# Designing a minibinder against a PTS sugar transporter subunit IIA

The starting design is a helical minibinder of 92 residues: QRYYRASGDFQERLRRERESRSPAEDRALFLILLRYFLHRIRRKIDRARELASRGGRSRRDRAALARTLSQLRTLRGALGSFIRSYARRAAQ

Its target is PTS sugar transporter subunit IIA from Coriobacteriales, or possibly one domain of it: MVGFVLTGHGEFAPGLASALDLFAGPQENFDVVPFDVRRAGEYPHLISGAIATMREHTDGVLVMCDLIGGTPYYQSMRASAMMPDVRVVAGANLPMVIETVFTRNANASATPDSLVTVALDAGKSGVESRLAS

Predicted complex (target, then binder):
């Protein structure tokens, strides 16, 4: 199964994970790594350790971040540069997290690459405004 | 193998929050999630139907799209039935 690492500035990752847990309960192989700007020096080891540990127990890892080009994204890309079964996606929101996790749960053959496709679709198309139907 | 340290305190907080909710509350929240997924499946069907109506595709591409539509419609039916059953139990 593919493992997840959710990361981002401040309470981004804990907040999304709390919402996921509220609706769906605890999820296997799902880690939360907050980026605390006040302790920025600790983050590279925290995220690289989380990715490496997750990869040891899974068939691959999908990292979901807040902003493309931010420290969580950059350090996750750097930590996974030599790891072919690790992928990083930025711009995470609750539709992305929920649909990607449930697609992993429903599909034993899911890969980091297949889940990136799911994450991008869910994250984009899950942003909606009420339409007349 | 151990997860990073911040995760341990966070996971314990989530456990306490789960323990503070009644089973009826948990069922209601899960039903919201199920209805959300049904909405998402409907949106995927709509997009696949629109793509199918455009033309200019190879026979192989049209067949793949038809298979996708069939799978989505089956999933919509199964999830719809599960939601109706689950909603009856959640109302008790």
């Amino acid at each position: 199964m593919v493992g997840f690492v959710l990361t981002g500035h401040g309470e981004f990752a804990p907040g999304l994970a709390s919402a996921l847990d509220l609706f769906a309960g605890p999820q296997e192989n799902f880690d939360v790594v907050p980026f605390d700007v006040r302790r920025a020096g600790e983050y590279p080891h925290l995220i690289s350790g989380a990715i490496a540990t997750m990869r040891e127990h899974t068939d691959g890892v999908l990292v979901m971040c807040d902003l493309i080009g931010g420290t969580p994204y950059y350090q996750s890309m750097r930590a996974s540069a030599m790891m072919p079964d690790v992928r990083v996606v930025a711009g995470a929101n609750l539709p992305m997290v929920i649909e990607t996790v449930f697609t992993r749960n429903a599909n034993a053959s899911a890969t980091p690459d297949s889940l990136v496709t799911v994450a991008l679709d869910a994250g984009k198309s899950g942003v909606e405004s009420r339409l007349a139907s | 193998q151990r997860y990073y340290r911040a995760s341990g305190d966070f996971q314990e907080r989530l456990r306490r929050e789960r323990e503070s909710r009644s089973p009826a509350e948990d069922r209601a929240l899960f039903l919201i999630l199920l209805r959300y997924f049904l909405h998402r499946i409907r949106r995927k069907i709509d997009r696949a139907r629109e793509l199918a109506s455009r033309g200019g595709r190879s026979r192989r591409d049209r067949a793949a799209l038809a298979r996708t539509l069939s799978q989505l419609r089956t999933l919509r039916g199964a999830l719809g039935s599960f939601i109706r059953s689950y909603a009856r139990r959640a109302a008790q």

Nothing here has been measured, and all structures and effects on binding are computed.

The binder's first helix lays Phe10 and Leu14 along the target helix around Pro14 and Ser18, while Arg18 forms a salt bridge with target Asp21. On the second helix, Leu29, Ile32, Leu33 and Phe37 cover a hydrophobic patch of target Leu22, Phe23, Ile98 and Phe102. Farther along, binder Arg40, Lys44 and Arg47 meet target Glu99 and Asp121. Each step alters the incumbent, the best design so far. Residues are the binder's unless assigned to the target.

Step 1. Changing tyrosine 3 to phenylalanine leaves predicted affinity about the same. Tyr3, in the opening loop, has no lasting contact, and without its hydroxyl the ring only grazes target Arg39 and Leu46. The starting design stays.

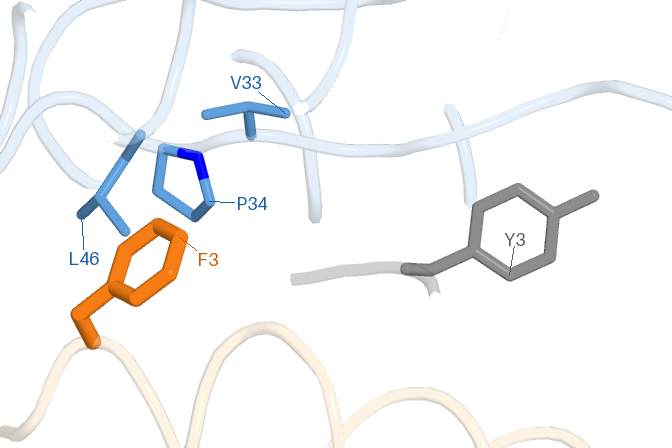
Tyrosine 3 to phenylalanine near target Val33, Pro34 and Leu46, with the old binder overlaid on the new pose (old side chain gray, new orange, target residues blue). Here and below, any dashes link polar atoms that lie close in one sampled model; the text goes by what most predictions agree on, which may be fewer bonds.

Step 2. With glutamate 17 to arginine, predicted affinity is higher. Glu17, on the first helix, only brushes target Ser18. Arginine hydrogen-bonds to that serine's backbone and side chain, forms a salt bridge with target Asp21 and rests against target Leu22. Replacing a negative charge with a positive one beside an aspartate probably helps. This variant becomes the incumbent.

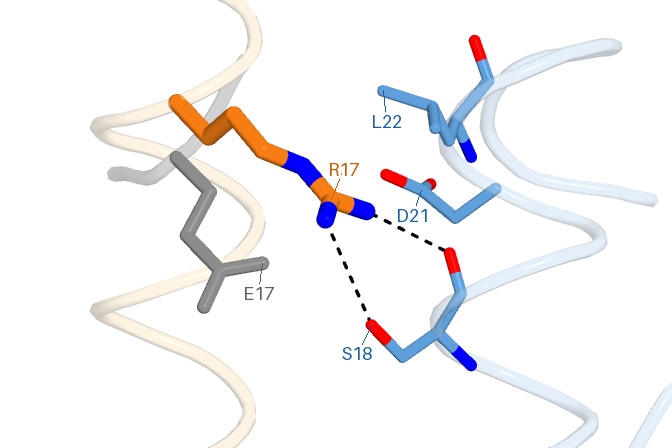
Glutamate 17 to arginine, with target Ser18, Asp21 and Leu22.

Step 3. Arginine 18 to serine, together with arginine 21 to histidine, gives far lower predicted affinity. In the incumbent, Arg18 pairs with target Asp21 and touches target Pro26, while the loop residue Arg21 makes only glancing contact. The variant cannot be placed reliably, so a lost salt bridge is only a plausible cause, and neither substitution can be singled out.

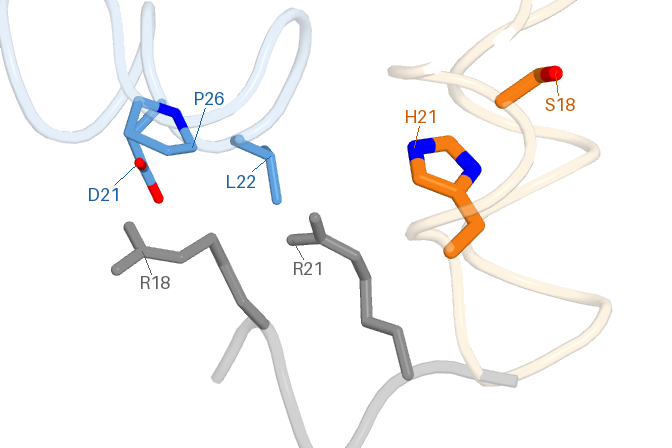
Arginine 18 to serine and arginine 21 to histidine, overlaid on the earlier pose beside target Asp21, Leu22 and Pro26.

Step 4. Leucine 33 to methionine makes little difference to predicted affinity. Both side chains reach from the second helix to target Phe23, Ile98 and Phe102, suggesting that this patch accepts another hydrophobic residue of similar size. Leu33 is kept.

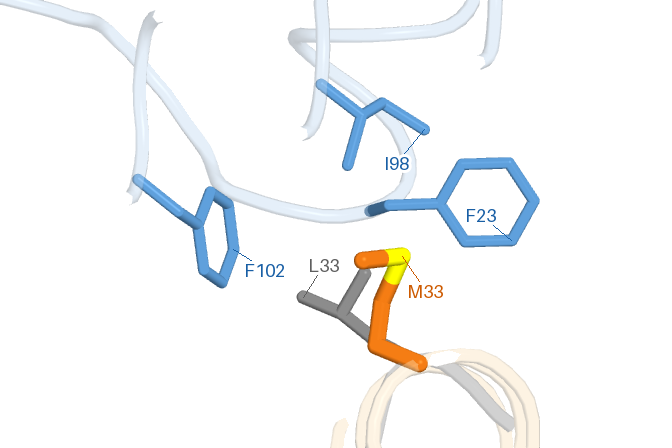
Leucine 33 to methionine, with target Phe23, Ile98 and Phe102.

Step 5. After the substitution of arginine 17 to isoleucine, predicted affinity is lower. Isoleucine has no charge or hydrogen-bonding group in its side chain, and the position's contacts with target Ser18, Asp21 and Leu22 disappear. Arginine's reach and polar tip both seem useful here.

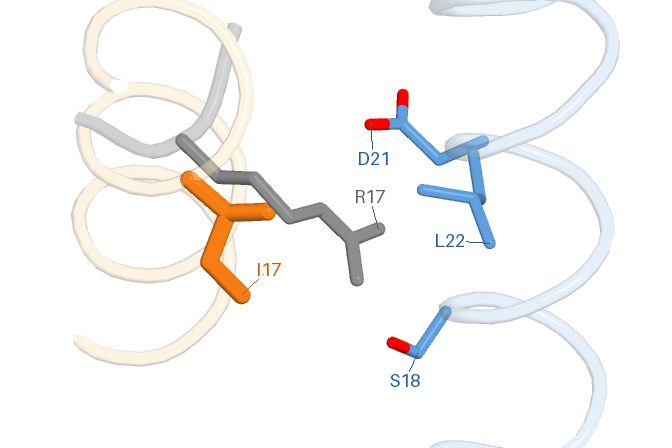
Arginine 17 to isoleucine, with target Ser18, Asp21 and Leu22.

Step 6. Isoleucine 32 to valine and arginine 43 to methionine leave predicted affinity essentially unchanged. Both lie on the second helix. Valine still reaches target Phe23, while methionine trades a salt bridge with target Glu128 for packing against target Ser125. The effects may be small or may cancel, and the incumbent stands.

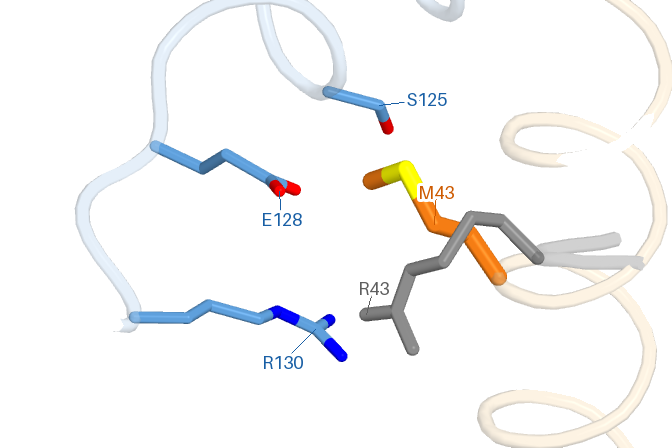
Arginine 43 to methionine, with target Ser125, Glu128 and Arg130.

Step 7. For arginine 21 to aspartate, predicted affinity is far lower. The arginine only skims target Asp21 and Leu22, and the aspartate holds no contact, so lost contacts hardly explain the drop. Repulsion from target Asp21 is one possibility.

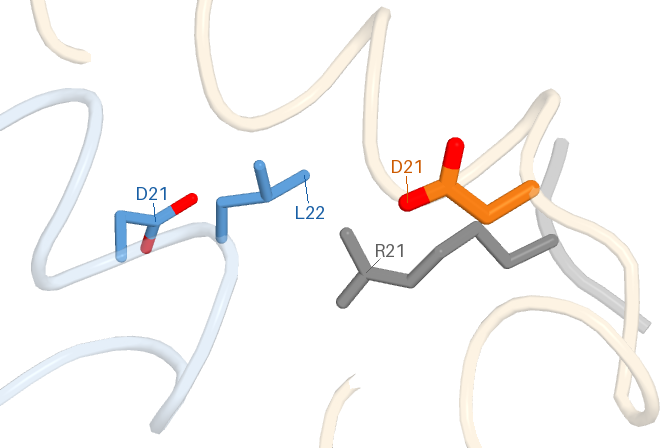
Binder arginine 21 to aspartate, with target Asp21 and Leu22.

Step 8. Tyrosine 3 to phenylalanine comes with arginine 27 to leucine, and predicted affinity is far higher. The binder shifts, and position 3 moves from target Val32 to target Leu46. Tyr36 gains contact with target Pro95 and Glu99, and Gln71 with target Asp121, while Leu33 and Phe37 leave target Phe102. Position 27, on the second helix, has no stable contact before or after, so any effect is presumably indirect. Phe3 alone changes little in step 1, but Leu27 is untested alone, so the credit belongs to the pair. Both join Arg17 in the new incumbent.

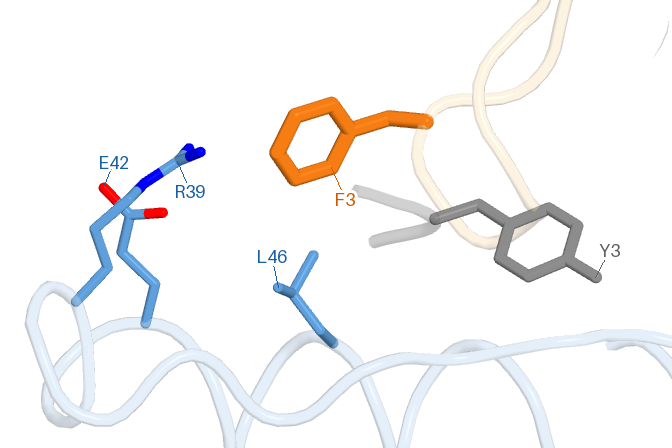
Tyrosine 3 to phenylalanine near target Arg39, Glu42 and Leu46, with the old binder overlaid on the new pose.

Step 9. Combining arginine 17 to glutamate with leucine 29 to proline makes predicted affinity far lower. Position 17 loses its hold on target Ser18, Asp21 and Leu22, undoing step 2. Pro29 still touches target Leu22 and Phe23, but lacks a backbone hydrogen-bond donor and may strain the second helix. Either could contribute.

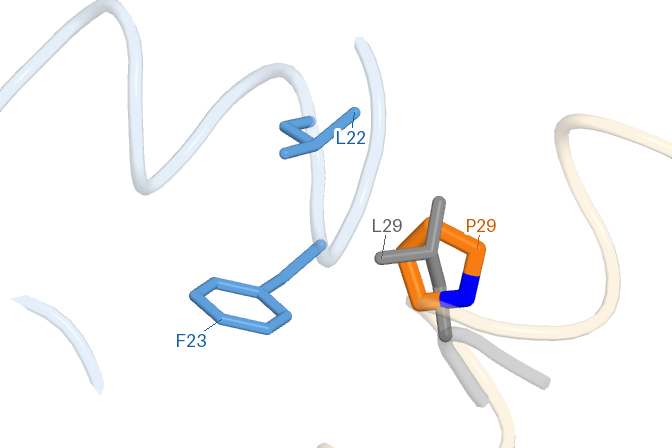
Leucine 29 to proline, with target Leu22 and Phe23.

Step 10. With leucine 29 to proline and leucine 33 to alanine, predicted affinity is again far lower. Pro29 keeps leucine's partners, but the binder repositions. Ala33 touches target Phe23 and Phe102 without reaching target Ile98, and Tyr36 loses its hydrogen bond to target Glu99. Helix strain, poorer filling of the hydrophobic patch, or both may be responsible.

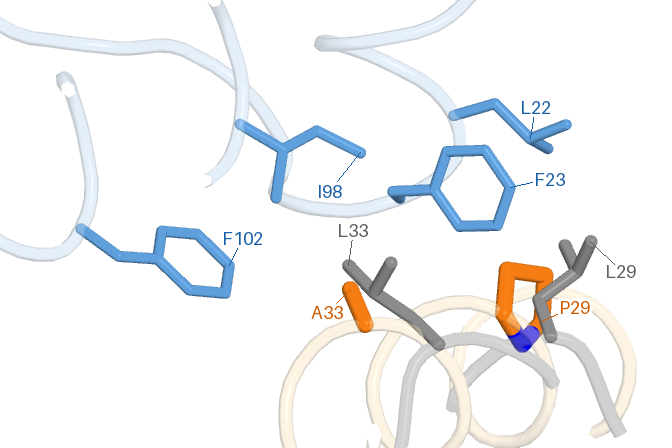
Leucine 29 to proline and leucine 33 to alanine, with target Leu22, Phe23, Ile98 and Phe102.

Step 11. Leucine 29 to arginine keeps predicted affinity roughly level. Arginine also lies against target Leu22 and Phe23, probably using its hydrocarbon stem, and like leucine it suits a helix. The incumbent retains Leu29.

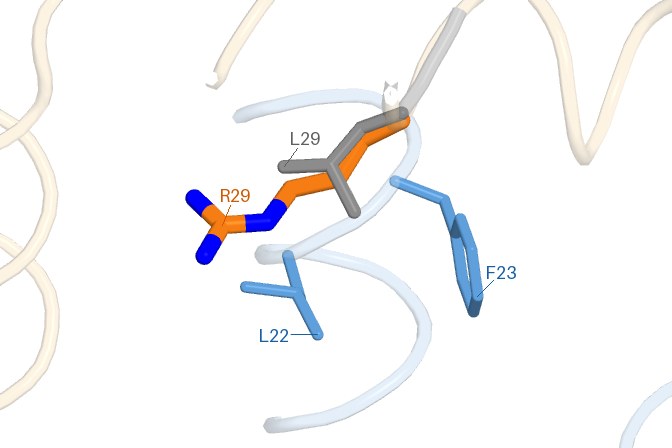
Leucine 29 to arginine, with target Leu22 and Phe23.

Step 12. Changing arginine 40 to isoleucine yields lower predicted affinity. From the second helix, Arg40 forms salt bridges with target Glu99 and Asp121 and a hydrogen bond with target Ser125. Isoleucine merely rests against target Glu99. Arg43 takes over contact with the serine, but apparently cannot make up for the charge lost at this acidic patch.

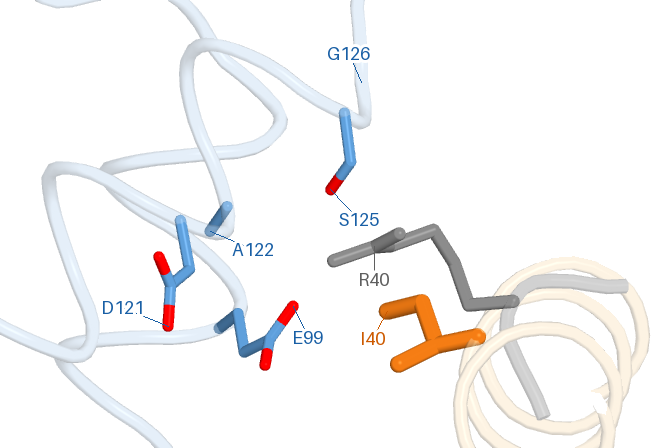
Arginine 40 to isoleucine, with target Glu99, Asp121, Ser125 and Gly126.

Step 13. Alanine 6 to tyrosine plus phenylalanine 10 to tyrosine produces no clear change in predicted affinity. Unlike alanine, Tyr6 reaches from the opening loop to target Pro14 and Pro34 and hydrogen-bonds to target Glu11. Tyr10 leaves target Ala17 but hydrogen-bonds to the backbone of target Pro14 and Ser18. Such bonds may simply replace bonds to water. Neither substitution is kept.

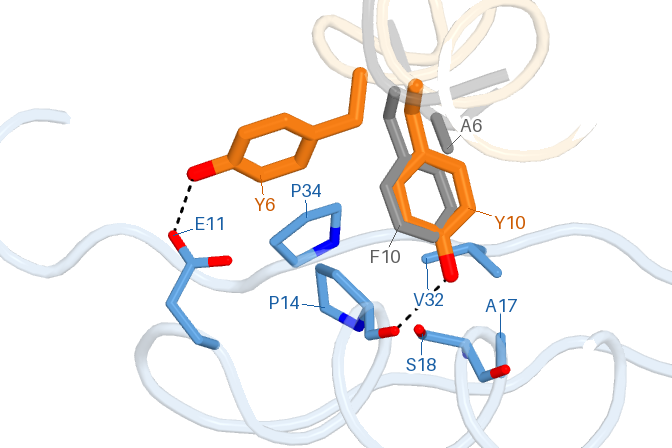
Alanine 6 to tyrosine and phenylalanine 10 to tyrosine, with target Glu11, Pro14, Ala17, Ser18 and Pro34.

Step 14. When phenylalanine 37 to arginine accompanies alanine 78 to valine, predicted affinity is far lower. The binder settles differently: position 37 moves from target Ile98 to target Phe102, which position 78 on the third helix no longer touches. Tyr36 also loses target Pro95 and Glu99. A charge on the hydrophobic patch or crowding by valine could each explain this.

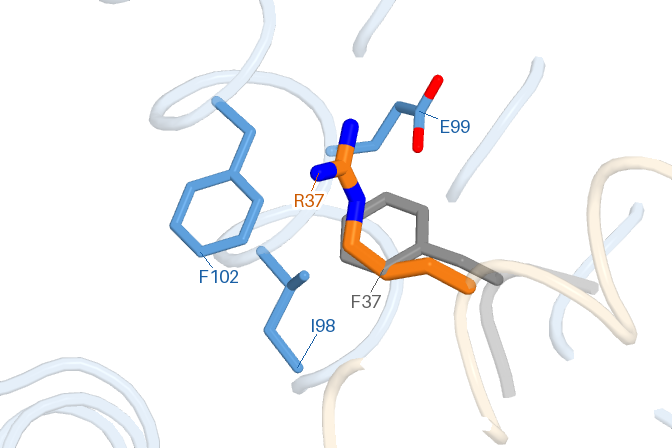
Phenylalanine 37 to arginine, with target Ile98, Glu99 and Phe102.

Step 15. With phenylalanine 3 to tyrosine and alanine 6 to tyrosine, predicted affinity is much the same. Tyr3 leaves target Leu46 for target Pro26, Gln27 and Glu28, and Tyr6 picks up target Pro14, Val32 and Pro34. The loop appears to have several comparable resting places, and the incumbent holds.

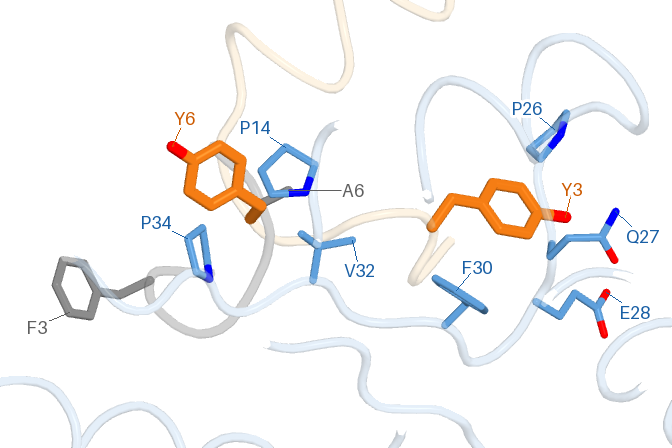
Phenylalanine 3 to tyrosine and alanine 6 to tyrosine near target Pro14, Pro26, Glu28 and Pro34, with the old binder overlaid on the new pose.

Step 16. Phenylalanine 10 to glycine and leucine 29 to lysine bring lower predicted affinity. Glycine gives up the ring's packing against target Pro14 and Ala17 and may loosen the first helix. Lys29 keeps target Leu22 but loses target Phe23. The two effects cannot be separated.

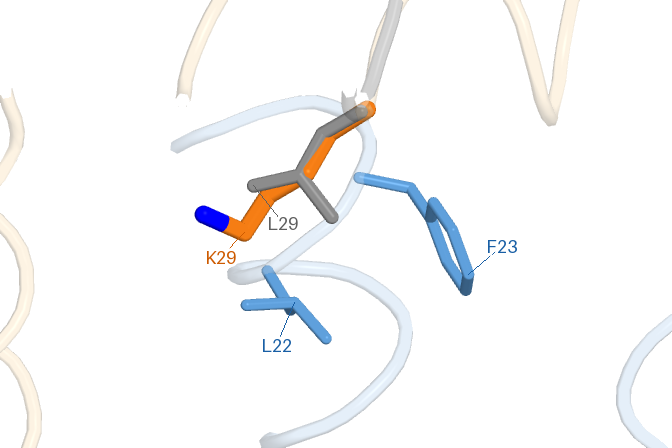
Leucine 29 to lysine, with target Leu22 and Phe23.

The best design comes from step 8 and has far higher predicted affinity than the start. It carries tyrosine 3 to phenylalanine, glutamate 17 to arginine and arginine 27 to leucine: QRFYRASGDFQERLRRRRESRSPAEDLALFLILLRYFLHRIRRKIDRARELASRGGRSRRDRAALARTLSQLRTLRGALGSFIRSYARRAAQ

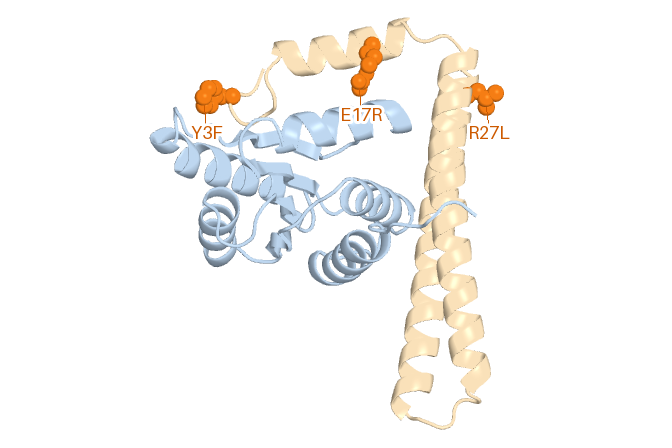
The final complex, with the target pale blue, the binder pale orange and the substituted side chains as orange spheres.

The predictions favor a hydrophobic center flanked by positive charge. Leu29, Ile32, Leu33 and Phe37 cover target Leu22, Phe23 and Ile98. Tyr36 meets target Pro95 and Glu99, Ala78 and Phe82 cover target Phe102, and Phe10 lies against target Pro14. Arginine is favored at position 17, which joins Arg18 at target Asp21, and at position 40, facing target Glu99 and Asp121. Phe3 and Leu27 are favored together, though the opening loop tolerates variation, as do position 33 with methionine and position 29 with arginine.

The predictions argue against acidic residues at positions 17 and 21 and isoleucine at 17 or 40. Judging only from paired substitutions, they also suggest avoiding proline at 29, much smaller side chains at 10, 18 or 33, charge at 37 and extra bulk at 78.